Designing a minibinder against a Roseobacteraceae GntR family transcriptional regulator

The starting design was a 94-residue minibinder that laid its first and fourth helices against a mostly helical face of the target, a GntR family transcriptional regulator from Roseobacteraceae.

Target sequence: MVSQISVDQFLSIFELRSALEPFAIRLAHQRKPVDAAKQAQDMLKRGWNAVASKDVSLQINLDYEFHEMIYGWAGNPAIRDTMRTNWNHIRRSMGVVLRRGVASKTSWEEHDRIIAALMRSDVELAEDEMRQHIERAQEKTAALLSEC

Starting design: DDDDEDARELVRHAKRVAKEFLEYFEENGEISRRDARRLERILKRLDDGERKYRRIFEKFWRFLAKNVDIKNEDFKVFFYLRSDYLLERLEEIE

Binder helix 4 set F75 and F78 against a largely hydrophobic patch around target M119, while its R82 paired with target D112. From helix 1, H13 met target W48 and D112, and Y24 lay against target R120. All structures, and all judgments of whether binding rose, fell or held, were computed rather than measured.

The first design carried V77F, in helix 4, where valine rested on target A37. The replacement was predicted to be neutral for binding and was not kept. Phenylalanine met the same alanine, apparently gaining nothing from its size. Elsewhere, binder H13 lost its hydrogen bond to target W48, and binder E27 its salt bridge to target R120.

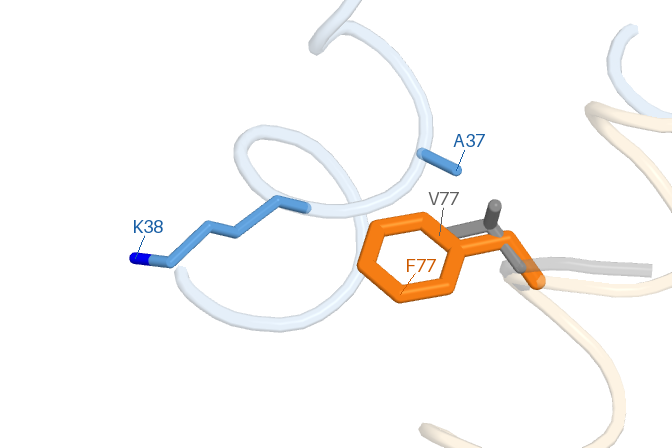
V77F beside target A37 and K38, with the old side chain gray, the new one orange and target residues blue. These views use one predicted model apiece and draw its polar contacts as dashes; the text counts only contacts that most of the models share.

Y24T/F78Y changed the tyrosine on target R120 and the phenylalanine nestled among target L44, I115, A116 and M119. The pair seemed to hurt predicted binding badly and was dropped. No reliable binding arrangement emerged. An added hydroxyl may suit the hydrophobic patch poorly, and threonine may fall short of the arginine, but the effects were not separated.

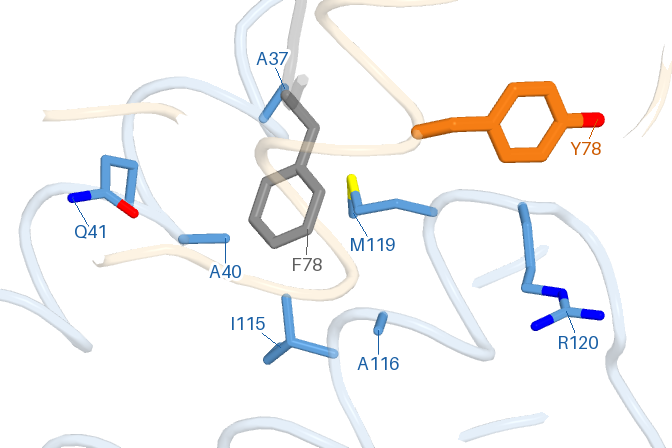
F78Y overlaid on the earlier pose, near target I115, A116 and M119.

F75L altered a helix 4 ring that lay against target M119 and R120. This variant's computed binding was stronger than the starting design's, making it the best design so far. Leucine retained only the M119 contact, and the same helix 1 bonds disappeared as with V77F. The smaller side chain may have fitted better beside the methionine.

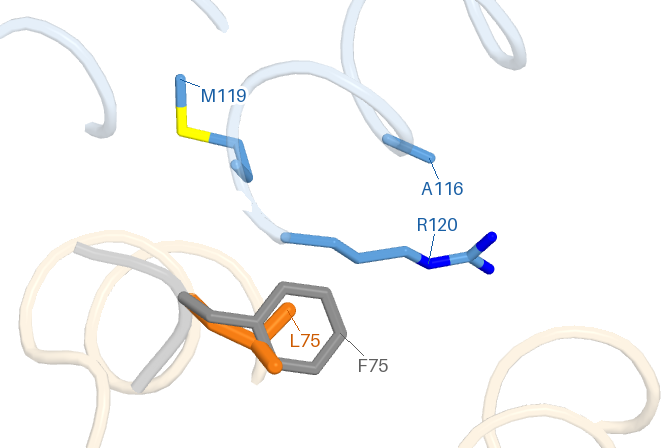
F75L with target A116, M119 and R120.

E30R reversed the charge of a binder loop residue with no lasting target contact. It was predicted to be highly detrimental and was discarded. The complex could not be modelled with confidence, and the contacts offered no explanation.

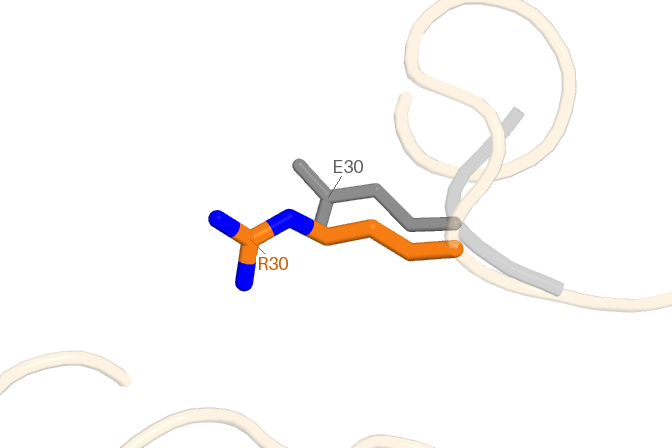
E30R overlaid on the earlier pose, with no target residue close enough to draw.

N72K/R89A replaced a loop asparagine that hydrogen-bonded to target S121 and the M119 backbone, and a helix 4 arginine that bonded to target N49. The change seemed to weaken modelled binding greatly and was not kept. The binder's placement became uncertain. Losing polar anchors was a plausible cause, though neither replacement could be blamed individually.

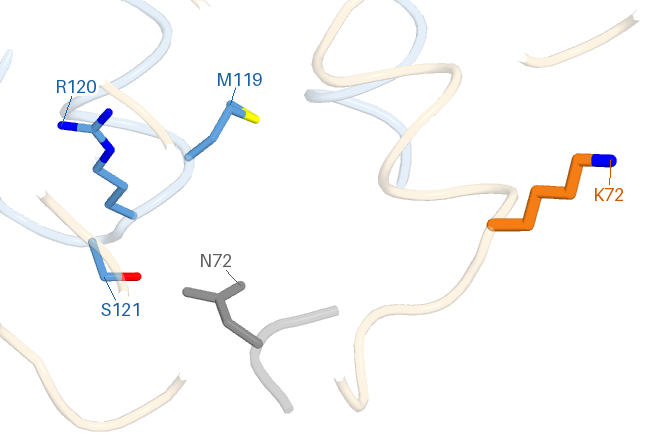
N72K overlaid on the earlier pose, beside target M119, R120 and S121.

Y24T/R82N shortened the tyrosine on target R120 and the helix 4 arginine that engaged target Q41 and D112. Predicted binding was far weaker than that of the best design so far, and no dependable pose was found. Asparagine could not supply arginine's salt bridge, but Y24T, shared with Y24T/F78Y, might also have been responsible.

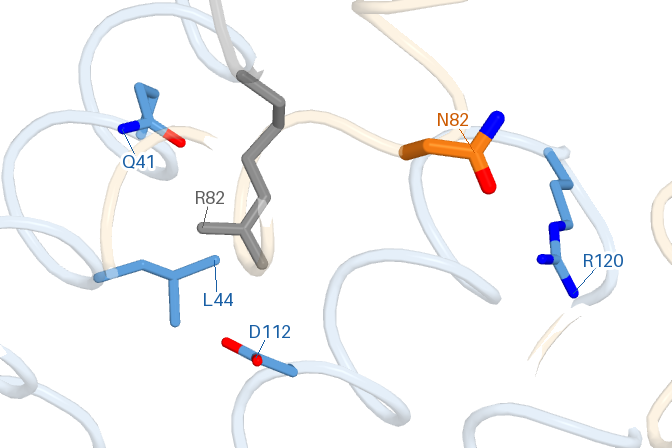
R82N overlaid on the earlier pose, among target Q41, L44, D112 and R120.

D6E lengthened an aspartate early in helix 1 that formed a salt bridge with target K54. The replacement was predicted to be neutral and was set aside. Glutamate made no persistent target contact, suggesting that the bridge contributed little.

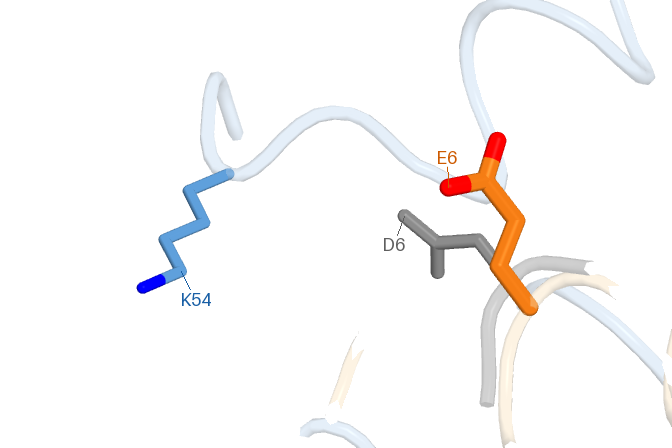
D6E with target K54.

Y85H changed a helix 4 tyrosine that leaned on target K45 and hydrogen-bonded to target N49. It seemed to hurt computed binding severely and was dropped. Histidine still touched K45 but lacked the hydrogen bond, probably because it could not reach as far as the tyrosine hydroxyl.

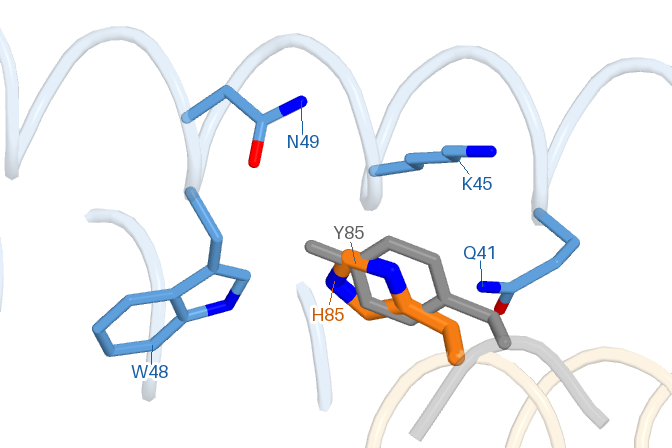
Y85H among target Q41, K45, W48 and N49.

R16K/F78A altered the helix 1 arginine lying against target E109 and the phenylalanine in the target's hydrophobic patch. This variant was expected to bind far more weakly than the best design so far, and it could not be placed reliably. Alanine probably left the patch unfilled, although a cost from the lysine could not be excluded.

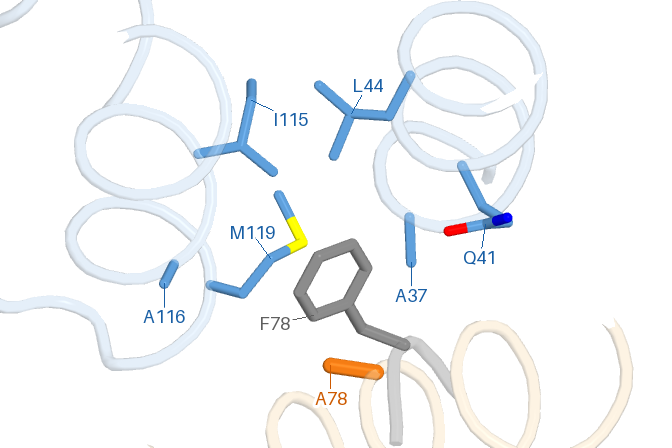
F78A overlaid on the earlier pose, near target L44, I115, A116 and M119.

D6Q removed the charge from the binder aspartate paired with target K54. It was predicted to leave binding about the same and was not adopted. Glutamine only grazed target A52 and K54, again suggesting a dispensable salt bridge.

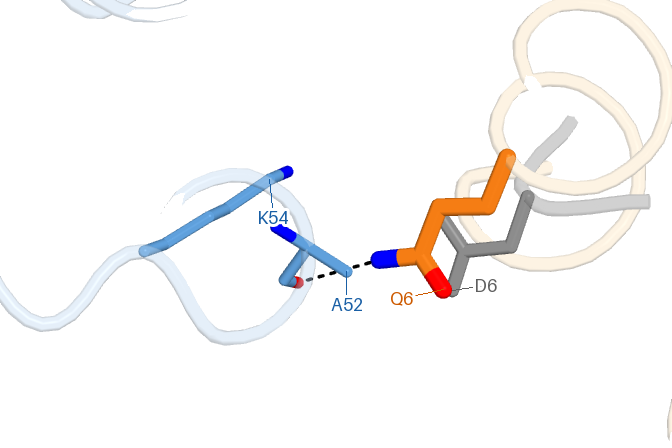
D6Q with target A52 and K54.

S83G removed a helix 4 side chain that had no regular contact with the target. The change seemed to help predicted binding and joined F75L in the best design so far. Glycine made no such contact either, so the gain was unexplained, particularly as glycine usually destabilizes helices.

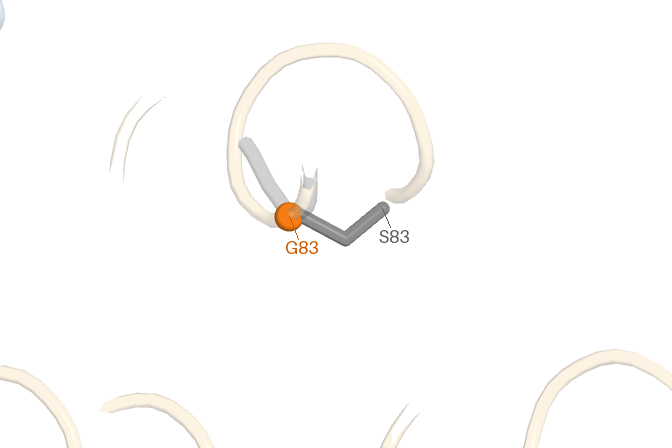
S83G, with no target residue close enough to draw.

V77E put an acid in place of the binder valine on target A37. Computed binding was on par with that of the best design so far, and valine stayed. Glutamate preserved the contact, while binder R82 stopped packing against target Q41. With phenylalanine also accepted, position 77 appeared tolerant.

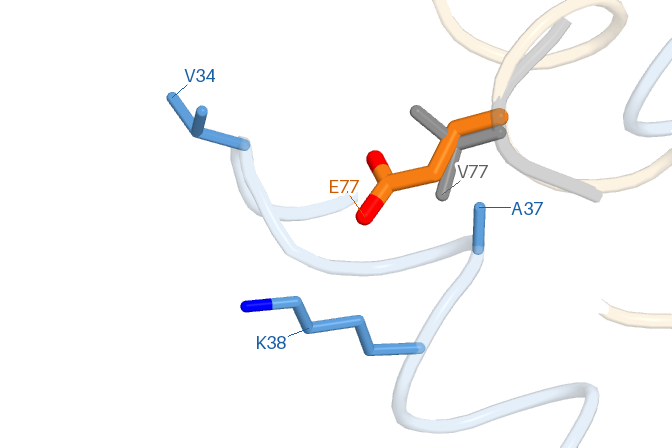
V77E near target V34, A37 and K38.

V17H/Y24E changed two helix 1 residues, a valine that just brushed target D112 and the tyrosine on target R120. Together they were predicted to be very damaging and were rejected. No trustworthy pose resulted. Glutamate's complementary charge may have been a poor substitute for a ring against arginine, or the bulkier histidine may have interfered.

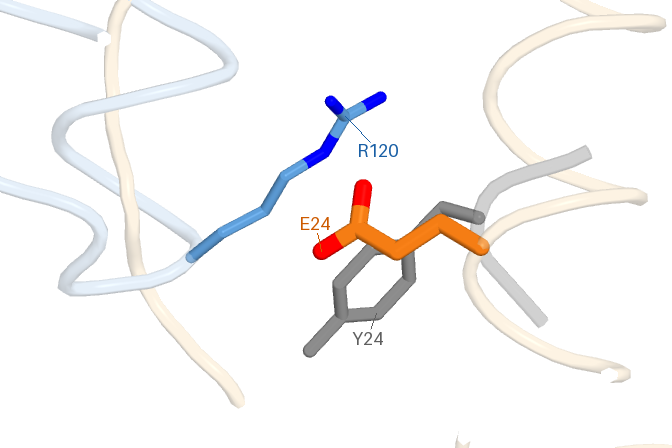
Y24E overlaid on the earlier pose, beside target R120.

D6E/L10V altered the aspartate paired with target K54 and a helix 1 leucine without a stable target contact. The combination seemed to improve modelled binding and was carried forward. Neither new residue consistently touched the target, and binder R89 lost its hydrogen bond to target N49, so contacts did not explain the gain. D6E had been neutral earlier, pointing tentatively to L10V or the combination.

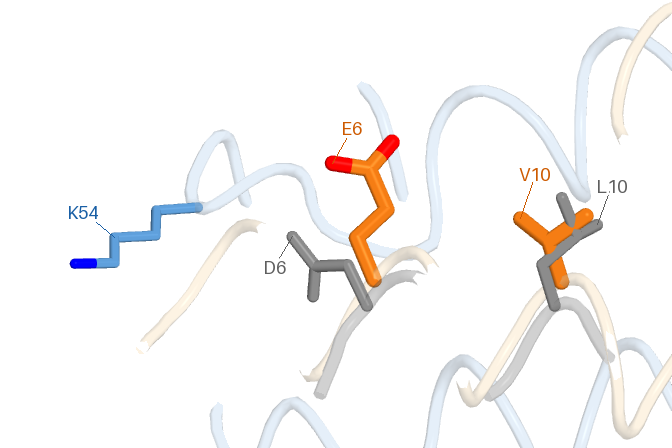
D6E/L10V with target K54.

H13A removed the helix 1 histidine that, in the best design so far, lay against target W48 and hydrogen-bonded to it and to target D112. Predicted binding was far weaker, so histidine stayed. Alanine held neither partner, and a new salt bridge from binder R16 to target D112 evidently could not replace the ring's packing and polar bonds.

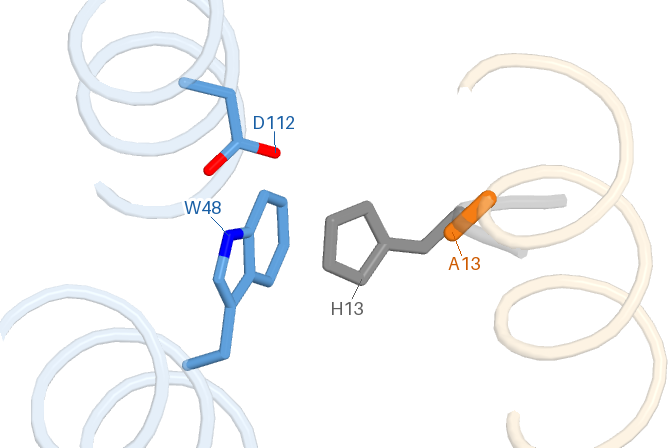
H13A with target W48 and D112.

R82Y replaced the binder arginine that packed against and hydrogen-bonded to target Q41 while forming a salt bridge with target D112. It was predicted to be strongly detrimental and was discarded. Tyrosine touched target Q41 and L44 and hydrogen-bonded to D112, but lacked the charge, a likely cost shared with asparagine. Binder H13 also lost its bond to target W48, binder F78 lost contact with target A116, and binder R16 sat near the similarly charged target R113.

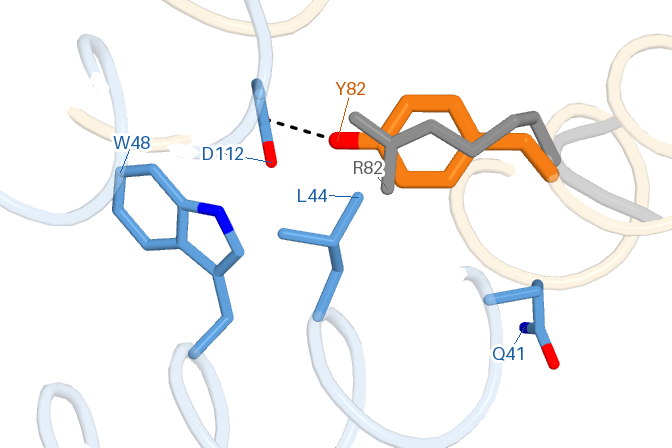
R82Y among target Q41, L44, W48 and D112.

E20Q neutralized a helix 1 glutamate linked to target R120 through a backbone hydrogen bond. The change seemed to make little difference to computed binding and was not kept. Glutamine only skimmed target R113, implying that the bond mattered little.

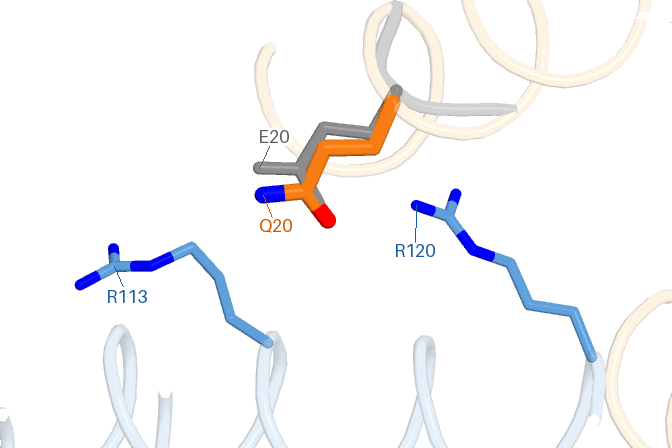
E20Q with target R113 and R120.

The best design overall carried D6E/L10V/F75L/S83G. It had a confidently modelled interface and was predicted to bind far better than the starting design.

Final sequence: DDDDEEAREVVRHAKRVAKEFLEYFEENGEISRRDARRLERILKRLDDGERKYRRIFEKFWRFLAKNVDIKNEDLKVFFYLRGDYLLERLEEIE

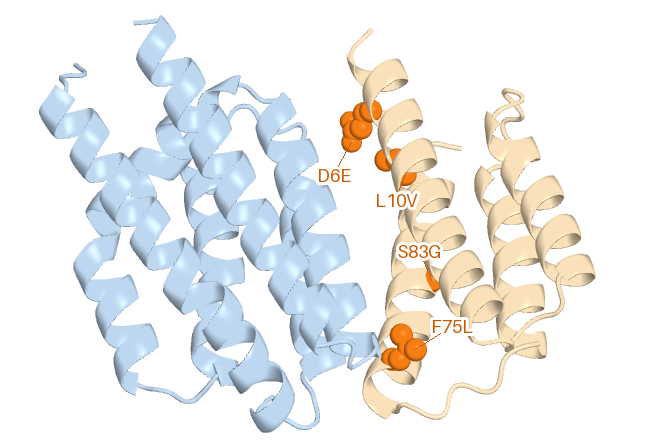
The final complex, with the target pale blue, the binder pale orange and side chains differing from the start as orange spheres.

The predictions favored a binder with a hydrophobic center flanked by polar anchors. Helix 4 did best with leucine at 75 against target M119, arginine at 82 reaching target Q41 and D112, and tyrosine at 85 spanning target K45 and N49. On helix 1, histidine at 13 suited target W48 and D112. Paired replacements also suggested, less directly, keeping the binder's nonpolar F78 ring in the hydrophobic patch, aromatic Y24 on target R120, and the N72 amide beside target S121.

Binder positions 6, 20 and 77 tolerated the replacements tried. The changes to avoid were shortening the anchors, removing the charge at 82 and reversing it at 30. Binder residues without direct target contacts mattered too, with the predictions favoring glycine at 83 and valine at 10 alongside glutamate at 6.